The target is a phage gp6-like head-tail connector protein from Hyphomicrobiales, possibly a single domain of it.

Target sequence: MHSRVVVIAPPQPVLTATAVKAAIPALAGVADGLLDGLIAAATEEIDGPTGWLGRAIGRQTLELRCSAFPCRGEWLSLPFPPFVDVTEIAFTAPDGTDGVVASEVYRSRDGNVGLAPGKSWPAVACEPGSVRIRYRAGYEPDAVPAKVKSALALRVSELSHVGAGDPSLKKEVVEGVGSQEWERGNARPAISQAVESLLSGLKVYSL

The binder is a nanobody, numbered sequentially along its chain rather than by an antibody convention.

Starting sequence: DVQLQASGGGSVQAGGSLRLSCVASQNISIFENVGWYRQVPGSQRERVALIFGSRIFYAGSVEGRFTISRDNAKNSIYLQMNNLKPEDSAVYYCRAGLLVDYWGQGTQVTVSS

Backbone model:
């Protein structure tokens, strides 16, 4: 089964500049707006389908897209824990029309989706994306694990290059990957062993 | 160490209002988040309202009826509860968090039908 996961609703915030300054006092003089940008950048490195951690961190809505429902009696595992709930299962019928699976047809348990007793999946077109499972995942803002917050605060410090108001850093944050002709020293530093160590127990490996 | 003291609970008829207060022993402006949670005996504690940075979150069951606020000058967190329903009866706890969490001891709210 070929599948992919896309972000439908972006993650809620997981860390504030206030918490970063508390964790890394050397950053106390950095403007909150700059820290907010660095927090977003650090969070994107680990959060969700584009991150390296294999988890949803901020509460978000994801959609698993695949070509078929599981066979009778099988359960489909939803990636990027922690799982919250399934919000919708949509499909494309063999005739090309779209439908929604009634909620009583399926059940979800611990990040897995399967048929309710006595039910069956609808027939679907044999195409990529004919099955679309929309679900919520990630931590509520008040439930983000402390070691994740610590790792992100440390990562913000690494991205800051120890210097509030560095023009190349501001440009990188504001413009993203943009014009490099008038900037110097704008490459992101490699993730430290300290950051990786804090997150190692949470990493979810593909396959 | 931070101490939180919740108060303002009591008994009220359905449709009534209450205002909960939570006073912190330290300046509450240092906290990343402040919130109100409630618990019915035998159930897990649930979040009712949260201020996280500049963002405010409410449980769906209370949205439109409850309002959380903070007053940094008074080191206080408030929950204004309007149009109370019997389902709102619980012990209400305040919480303040930065890297670690601090909890108040709770205040009982009882709504009679």
């Amino acid at each position: 089964m070929h599948s992919r996961v896309v972000v439908i609703a972006p993650p809620q915030p997981v860390l504030t500049a206030t918490a970063v300054k508390a964790a890394i006092p050397a950053l106390a003089g950095v403007a909150d707006g700059l820290l907010d940008g660095l927090i977003a950048a650090a969070t994107e490195e680990i959060d969700g389908p584009t991150g390296w951690l294999g988890r949803a961190i901020g509460r978000q809505t994801l959609e698993l897209r695949c070509s078929a429902f599981p066979c009778r009696g099988e359960w489909l595992s939803l990636p990027f824990p922690p799982f919250v709930d399934v919000t919708e299962i949509a499909f494309t019928a063999p005739d090309g029309t779209d439908g929604v699976v009634a909620s009583e047809v399926y059940r979800s348990r611990d990040g897995n989706v399967g048929l309710a007793p006595g039910k069956s999946w609808p027939a679907v077109a044999c195409e990529p994306g004919s099955v679309r499972i929309r679900y919520r995942a990630g931590y509520e803002p008040d439930a983000v694990p402390a070691k994740v917050k610590s790792a992100l605060a440390l990562r913000v410090s690494e991205l800051s290059h120890v210097g509030a108001g560095d023009p190349s850093l501001k440009k990188e944050v504001v413009e993203g990957v943009g014009s490099q002709e008038w900037e110097r020293g704008n490459a992101r530093p490699a993730i430290s062993q300290a950051v990786e160590s804090l997150l190692s127990g949470l990493k979810v490996y593909s396959l | 160490d931070v101490q939180l003291q919740a108060s303002g609970g009591g008994s009220v008829q359905a449709g009534g209002s209450l205002r909960l207060s939570c006073v912190a022993s330290q300046n509450i402006s240092i906290f990343e988040n402040v919130g109100w949670y409630r618990q019915v005996p035998g159930s897990q504690r649930e979040r009712v309202a949260l201020i996280f940075g500049s963002r405010i979150f409410y449980a769906g069951s209370v949205e439109g009826r409850f309002t959380i606020s903070r007053d940094n000058a008074k080191n206080s967190i408030y929950l204004q509860m309007n149009n109370l329903k019997p389902e709102d009866s619980a012990v209400y706890y305040c919480r303040a968090g930065l890297l670690v969490d601090y909890w108040g001891q709770g205040t009982q709210v009882t709504v009679s039908s």

The site on the target combines two loops, Gln12 to Thr16 and Glu140 to Asp142, with helical surface formed by Thr18, Ala19, Ala22, Ala23, Ala146, Lys149 and Ser150. It offers small nonpolar patches, an acidic loop and a positively charged lysine. Every structure here, and every gain, loss or lack of change, is computed rather than measured. Each variant is made from the current lead, initially the starting design, and compared with it.

Ile30Ser, in CDR1, makes predicted binding stronger. Both side chains only graze the target's Thr18, so the contacts do not explain the gain, although a small polar residue may suit the interface rim. This variant becomes the current lead.

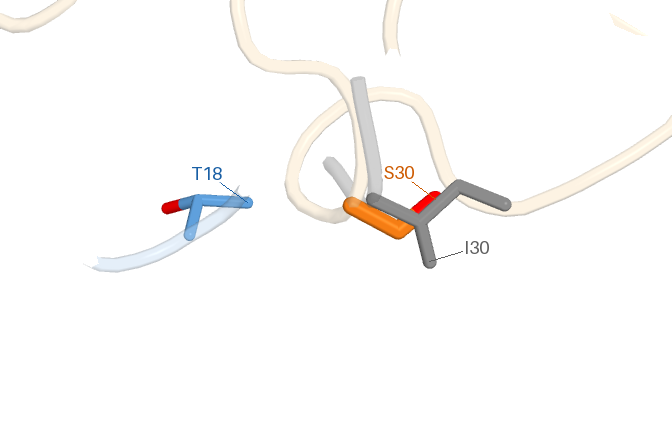
Ile30Ser beside target Thr18, with the old side chain gray, the new one orange and target residues blue. Only one of the repeated predictions is pictured each time, with dashes for its possible hydrogen bonds; some don't hold up in repeat predictions, and the text doesn't count them.

Leu98Asn, in CDR3, leaves predicted binding about the same. Leucine rests against the target's Thr18, Ala19 and Ala22. Asparagine keeps only Ala19, but its backbone hydrogen-bonds to Lys149, which may offset the lost packing. The current lead stays.

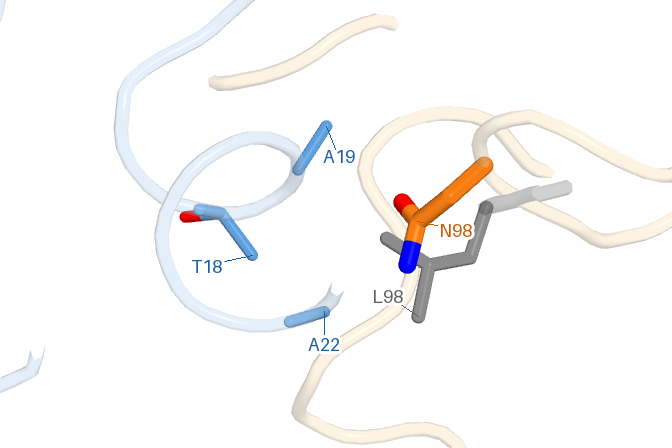
Leu98Asn with target Thr18, Ala19 and Ala22.

With Phe52Met, in CDR2, the modelled interaction gets much weaker. The phenylalanine ring lies across the target's Pro13, Val14, Leu15, Thr16 and Pro141, bridging both loops. With methionine, the nanobody cannot be placed reliably, suggesting that a flexible chain is a poor substitute for a broad, rigid ring.

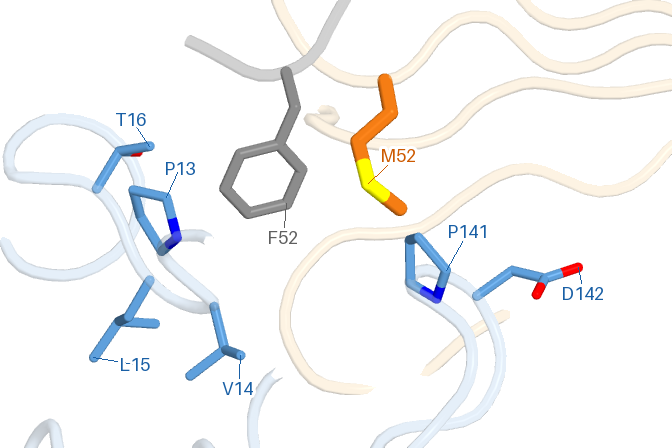
Phe52Met with target Pro13 to Thr16, Pro141 and Asp142.

Leu99Ile, in CDR3, gives weaker predicted binding. The side chain moves from the target's Ala23 to Ala146 and Lys149. The binder's Leu98 gains a backbone hydrogen bond to Lys149 but loses Thr18, while its Phe52 and Phe57 lose target Leu15 and Gln12, respectively. Branching nearer the backbone may shift the loop at a cost to packing elsewhere.

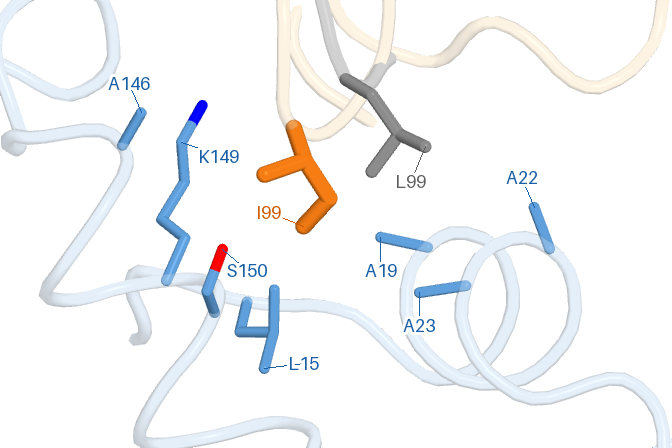
Leu99Ile with target Ala23, Ala146, Lys149 and their neighbours.

The modelled interaction also gets weaker with Phe57Met, in CDR2. Phenylalanine touches the target's Gln12 and Pro141, whereas methionine keeps only Pro141. The binder's Glu32 also loses a hydrogen bond to target Thr16. An aromatic face probably fits the proline and its surroundings better.

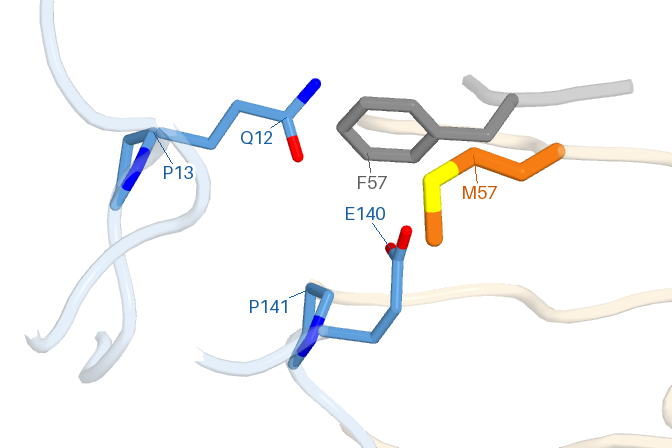
Phe57Met with target Gln12, Pro13, Glu140 and Pro141.

Glu32Arg, in CDR1, makes predicted binding far weaker. Glutamate hydrogen-bonds to the side chain and backbone of the target's Thr16, contacts Ala19 and forms a salt bridge with Lys149. The arginine variant has no dependable binding mode, plausibly because it removes this polar anchor and brings a positive charge toward the lysine.

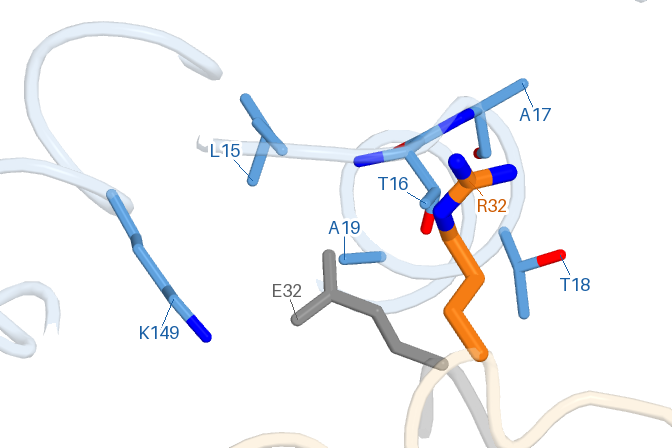
Glu32Arg laid onto the earlier design's pose, near target Thr16, Ala19 and Lys149.

When Ser29Tyr in CDR1 is combined with Leu50Arg in CDR2, the modelled interaction gets much weaker. In the current lead, Ser29 just brushes the target's Thr18 and Leu50 sits against Asp142. Both replacements add bulk, and no convincing complex emerges. Neither mutation can be blamed individually.

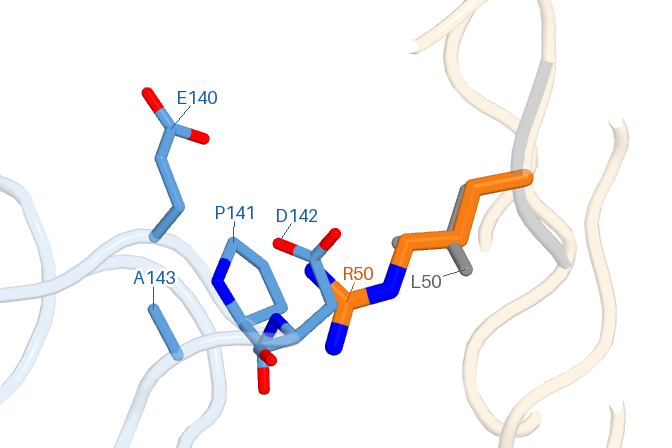
Leu50Arg laid onto the earlier design's pose, near target Glu140 to Ala143.

Predicted binding is far weaker with Gly53Asn, in CDR2. Glycine only skims the target's Thr16, and asparagine adds a faint contact with Pro13. The binder's Glu32, however, loses its hydrogen bond to the Thr16 backbone, its contact with Ala19 and its salt bridge to Lys149. Glycine may provide the room or backbone shape that keeps this anchor seated.

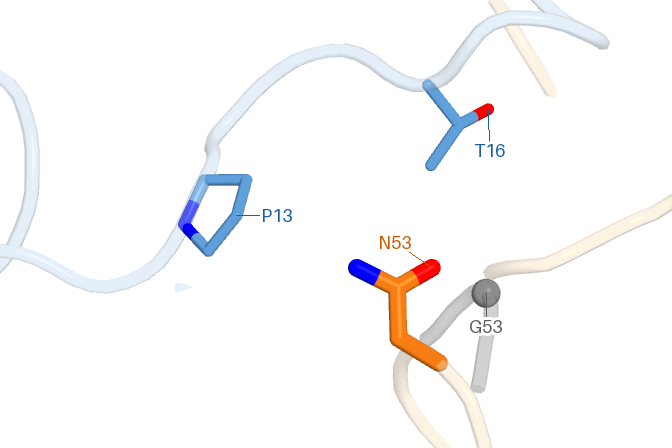
Gly53Asn with target Pro13 and Thr16.

Ser30Ala together with Glu32Pro makes the modelled interaction much weaker, leaving the nanobody's placement uncertain. Ser30 has little contact to lose, whereas proline at position 32 cannot reproduce glutamate's bonds to target Thr16 and Lys149. That loss is the likelier cause, though the pair does not isolate it.

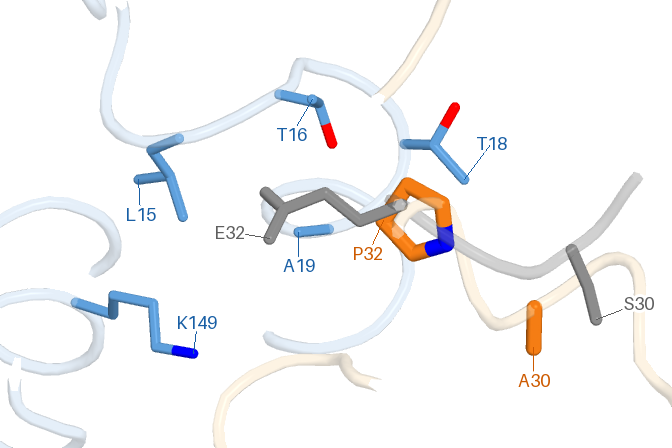
Glu32Pro and Ser30Ala near target Thr16, Thr18, Ala19 and Lys149.

Pairing Phe52Met with Leu98Gln gives far weaker predicted binding and no trustworthy complex. It replaces both the ring spanning the target's loops and the leucine against Thr18, Ala19 and Ala22. Phe52Met alone has a similar effect, so little can be learned about the glutamine.

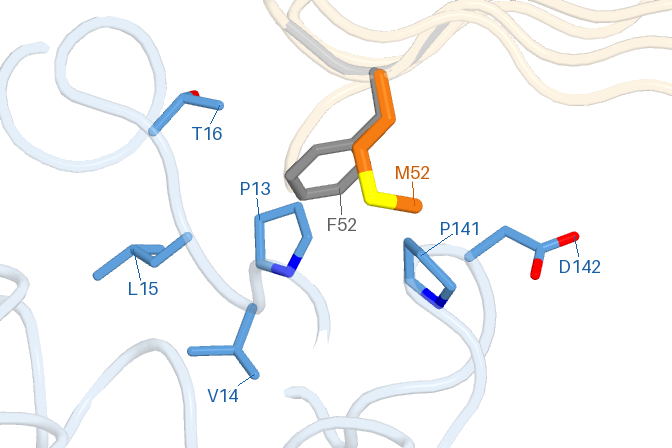
Phe52Met laid onto the earlier design's pose, near target Pro13 to Thr16 and Pro141.

With Leu98Asn and Leu99Ile together, the modelled interaction gets stronger. Asn98 gives up the target's Thr18 and Ala22, keeps Ala19 and hydrogen-bonds through its backbone to Lys149. Ile99 exchanges Ala23 for Ala146, Lys149 and Ser150. The binder's Arg55 gains hydrogen bonds to target Gln12 and the Pro13 backbone, although its Phe52 loses Pro13 and Leu15.

Separately, these mutations are neutral and unfavorable, so the gain belongs to the combination. Asparagine may let the isoleucine settle more fully against the helix. Both are carried forward, with Ser30, in the new current lead.

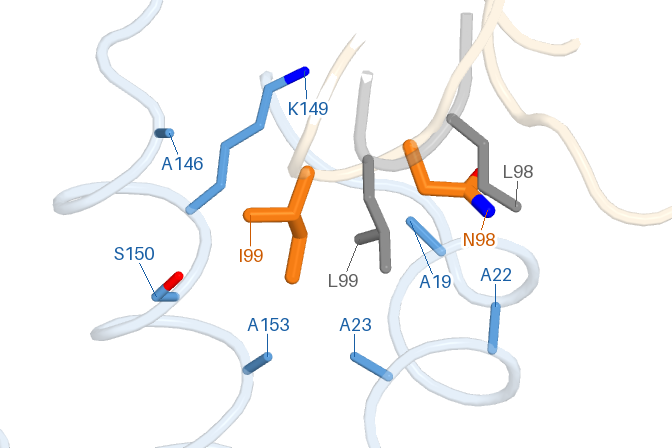
Leu98Asn and Leu99Ile with target Ala19, Ala22, Ala23, Ala146, Lys149 and Ser150.

Ser30Asn with Arg95Tyr, in CDR3, makes predicted binding much weaker, and the model finds no settled arrangement. Ser30 lightly touches the target's Thr18 and Ala22, while Arg95 forms a salt bridge with Asp142 and hydrogen-bonds to its backbone. Losing that charge pair is the probable cause, but the two mutations are not separated.

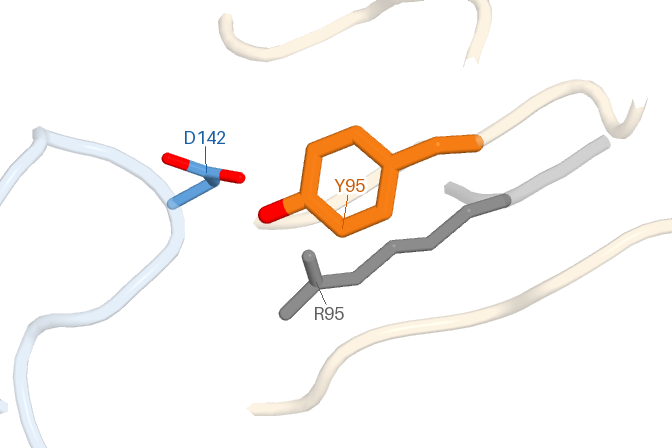
Arg95Tyr with target Asp142.

For Phe31His, in CDR1, the modelled interaction gets far weaker. Phenylalanine scarcely reaches the target's Thr18, and histidine makes no lasting contact. Yet the binder's Glu32 loses its salt bridge to Lys149, its Phe52 loses Thr16 and its Arg55 loses the hydrogen bond to Gln12. Phe31 may therefore support the shape of the binding surface.

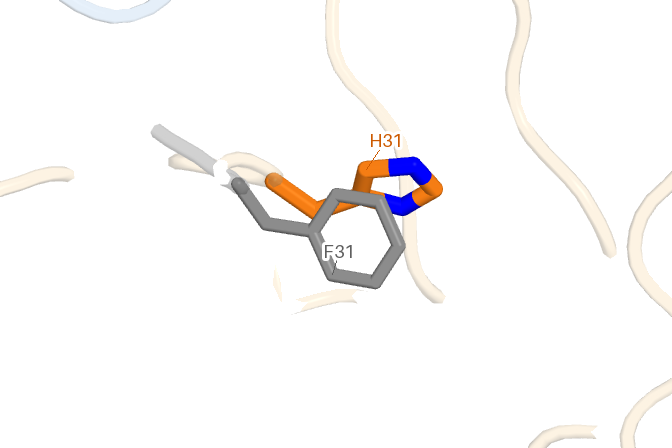
Phe31His, with no target residue close enough to be drawn.

Glu32Tyr gives much weaker predicted binding, with no reliable placement on the target. Tyrosine can hydrogen-bond, but it is bulky and lacks the charge to pair with target Lys149. Like arginine and proline, it has no carboxylate, which points to that group as the feature needed beside Thr16 and Lys149.

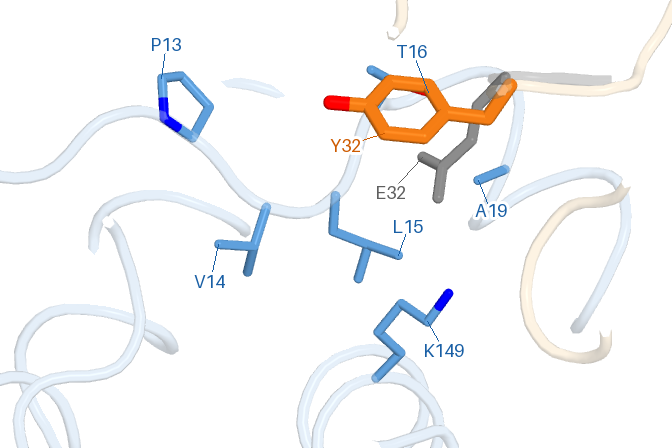
Glu32Tyr near target Thr16, Ala19 and Lys149.

Combining Ser30Leu and Ile99Thr makes the modelled interaction far weaker. Leucine grazes the target's Thr18 and Ala22 just as serine does. Threonine, smaller and more polar than isoleucine, keeps Lys149 but loses Ala146 and Ser150. The reduced packing is a plausible cause, though a large residue at position 30 may also contribute.

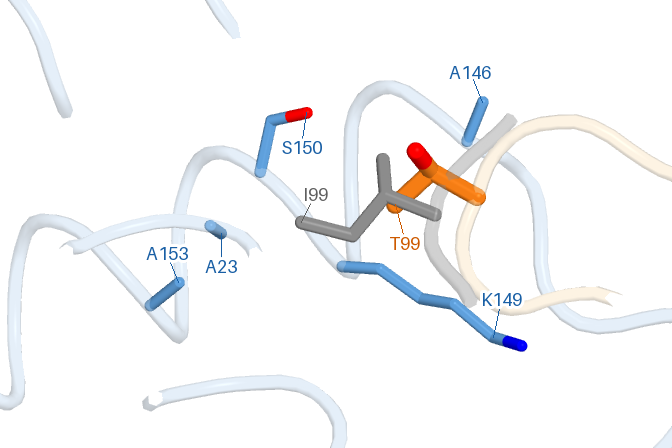
Ile99Thr with target Ala23, Ala146, Lys149, Ser150 and Ala153.

With Leu50Lys, predicted binding is much weaker. Leucine sits against the target's Asp142, while the lysine variant yields no credible complex. A positive charge might seem ideal here, but the binder's Arg47, Arg95 and Tyr37 already engage that aspartate. Lysine, and perhaps the earlier arginine, may crowd these partners while removing useful nonpolar packing.

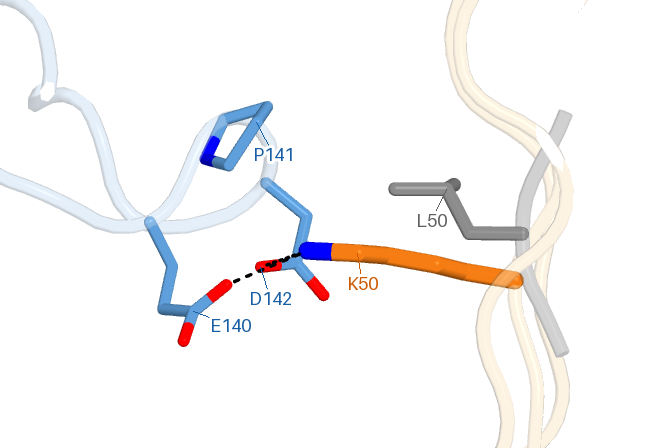
Leu50Lys with target Glu140, Pro141 and Asp142.

Arg55His, in CDR2, leaves the modelled interaction essentially unchanged. Arginine hydrogen-bonds to the target's Gln12 and the Pro13 backbone. Histidine instead lies against Pro13, which the binder's Phe52 also regains. Packing appears able to replace hydrogen bonding here, and the current lead keeps Arg55.

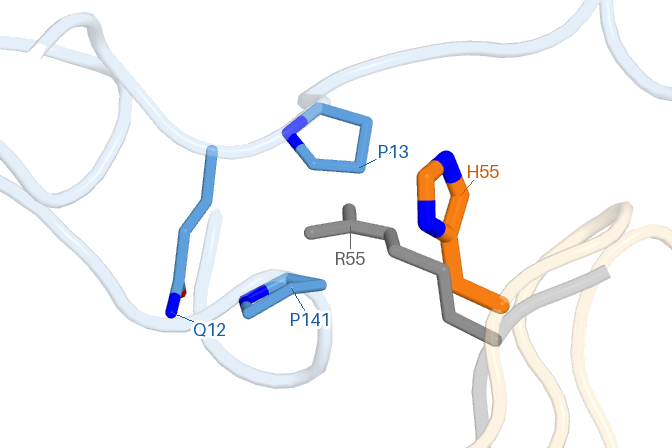
Arg55His with target Gln12, Pro13 and Pro141.

Ile28Val, in CDR1, makes predicted binding stronger. Neither residue holds a steady contact with the target, but the binder's Asn98 gains target Ala22 and its Ile99 gains Ala23. The effect is presumably indirect, perhaps a small adjustment in how the loops sit. This variant becomes the current lead.

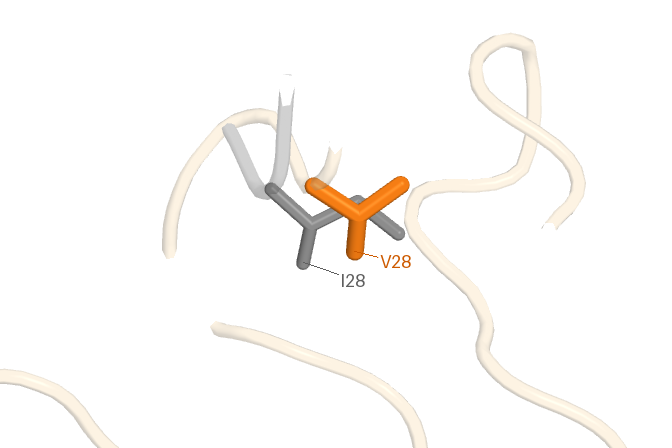
Ile28Val, with no target residue close enough to be drawn.

The best design overall thus carries Ile28Val, Ile30Ser, Leu98Asn and Leu99Ile. Its predicted binding is far stronger than that of the starting design, and its interface is modelled with confidence.

Final sequence: DVQLQASGGGSVQAGGSLRLSCVASQNVSSFENVGWYRQVPGSQRERVALIFGSRIFYAGSVEGRFTISRDNAKNSIYLQMNNLKPEDSAVYYCRAGNIVDYWGQGTQVTVSS

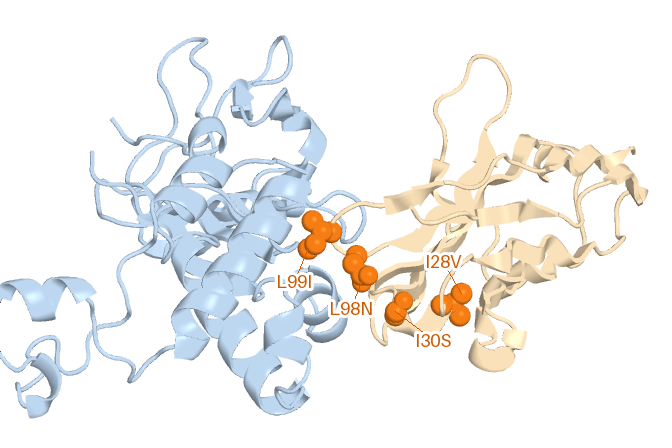
The whole final complex, with the target pale blue, the binder pale orange and side chains that differ from the start shown as orange spheres.

Against this target, the predictions favor a binder with two polar anchors and aromatic packing between them. The binder's Glu32 supplies a carboxylate for target Thr16 and Lys149. Its Arg47, Arg95 and Tyr37 surround target Asp142, with Arg47 also reaching Glu140 and Leu50 providing nonpolar contact. Phenylalanines at binder positions 52 and 57 cover target Pro141, the former extending to Val14 and Thr16. Asn98 and Ile99, taken as a pair, fit the alanine-rich helical surface and Lys149.

Around these contacts, the predictions favor Val28, Ser30, Phe31 and Gly53 in the binder, while position 55 accepts arginine or histidine. They disfavor replacing Glu32, exchanging Phe52 or Phe57 for methionine, adding a positive charge at position 50, and putting histidine at 31 or asparagine at 53. Removing Arg95 or shrinking Ile99 also looks risky, though each is tested only alongside another mutation.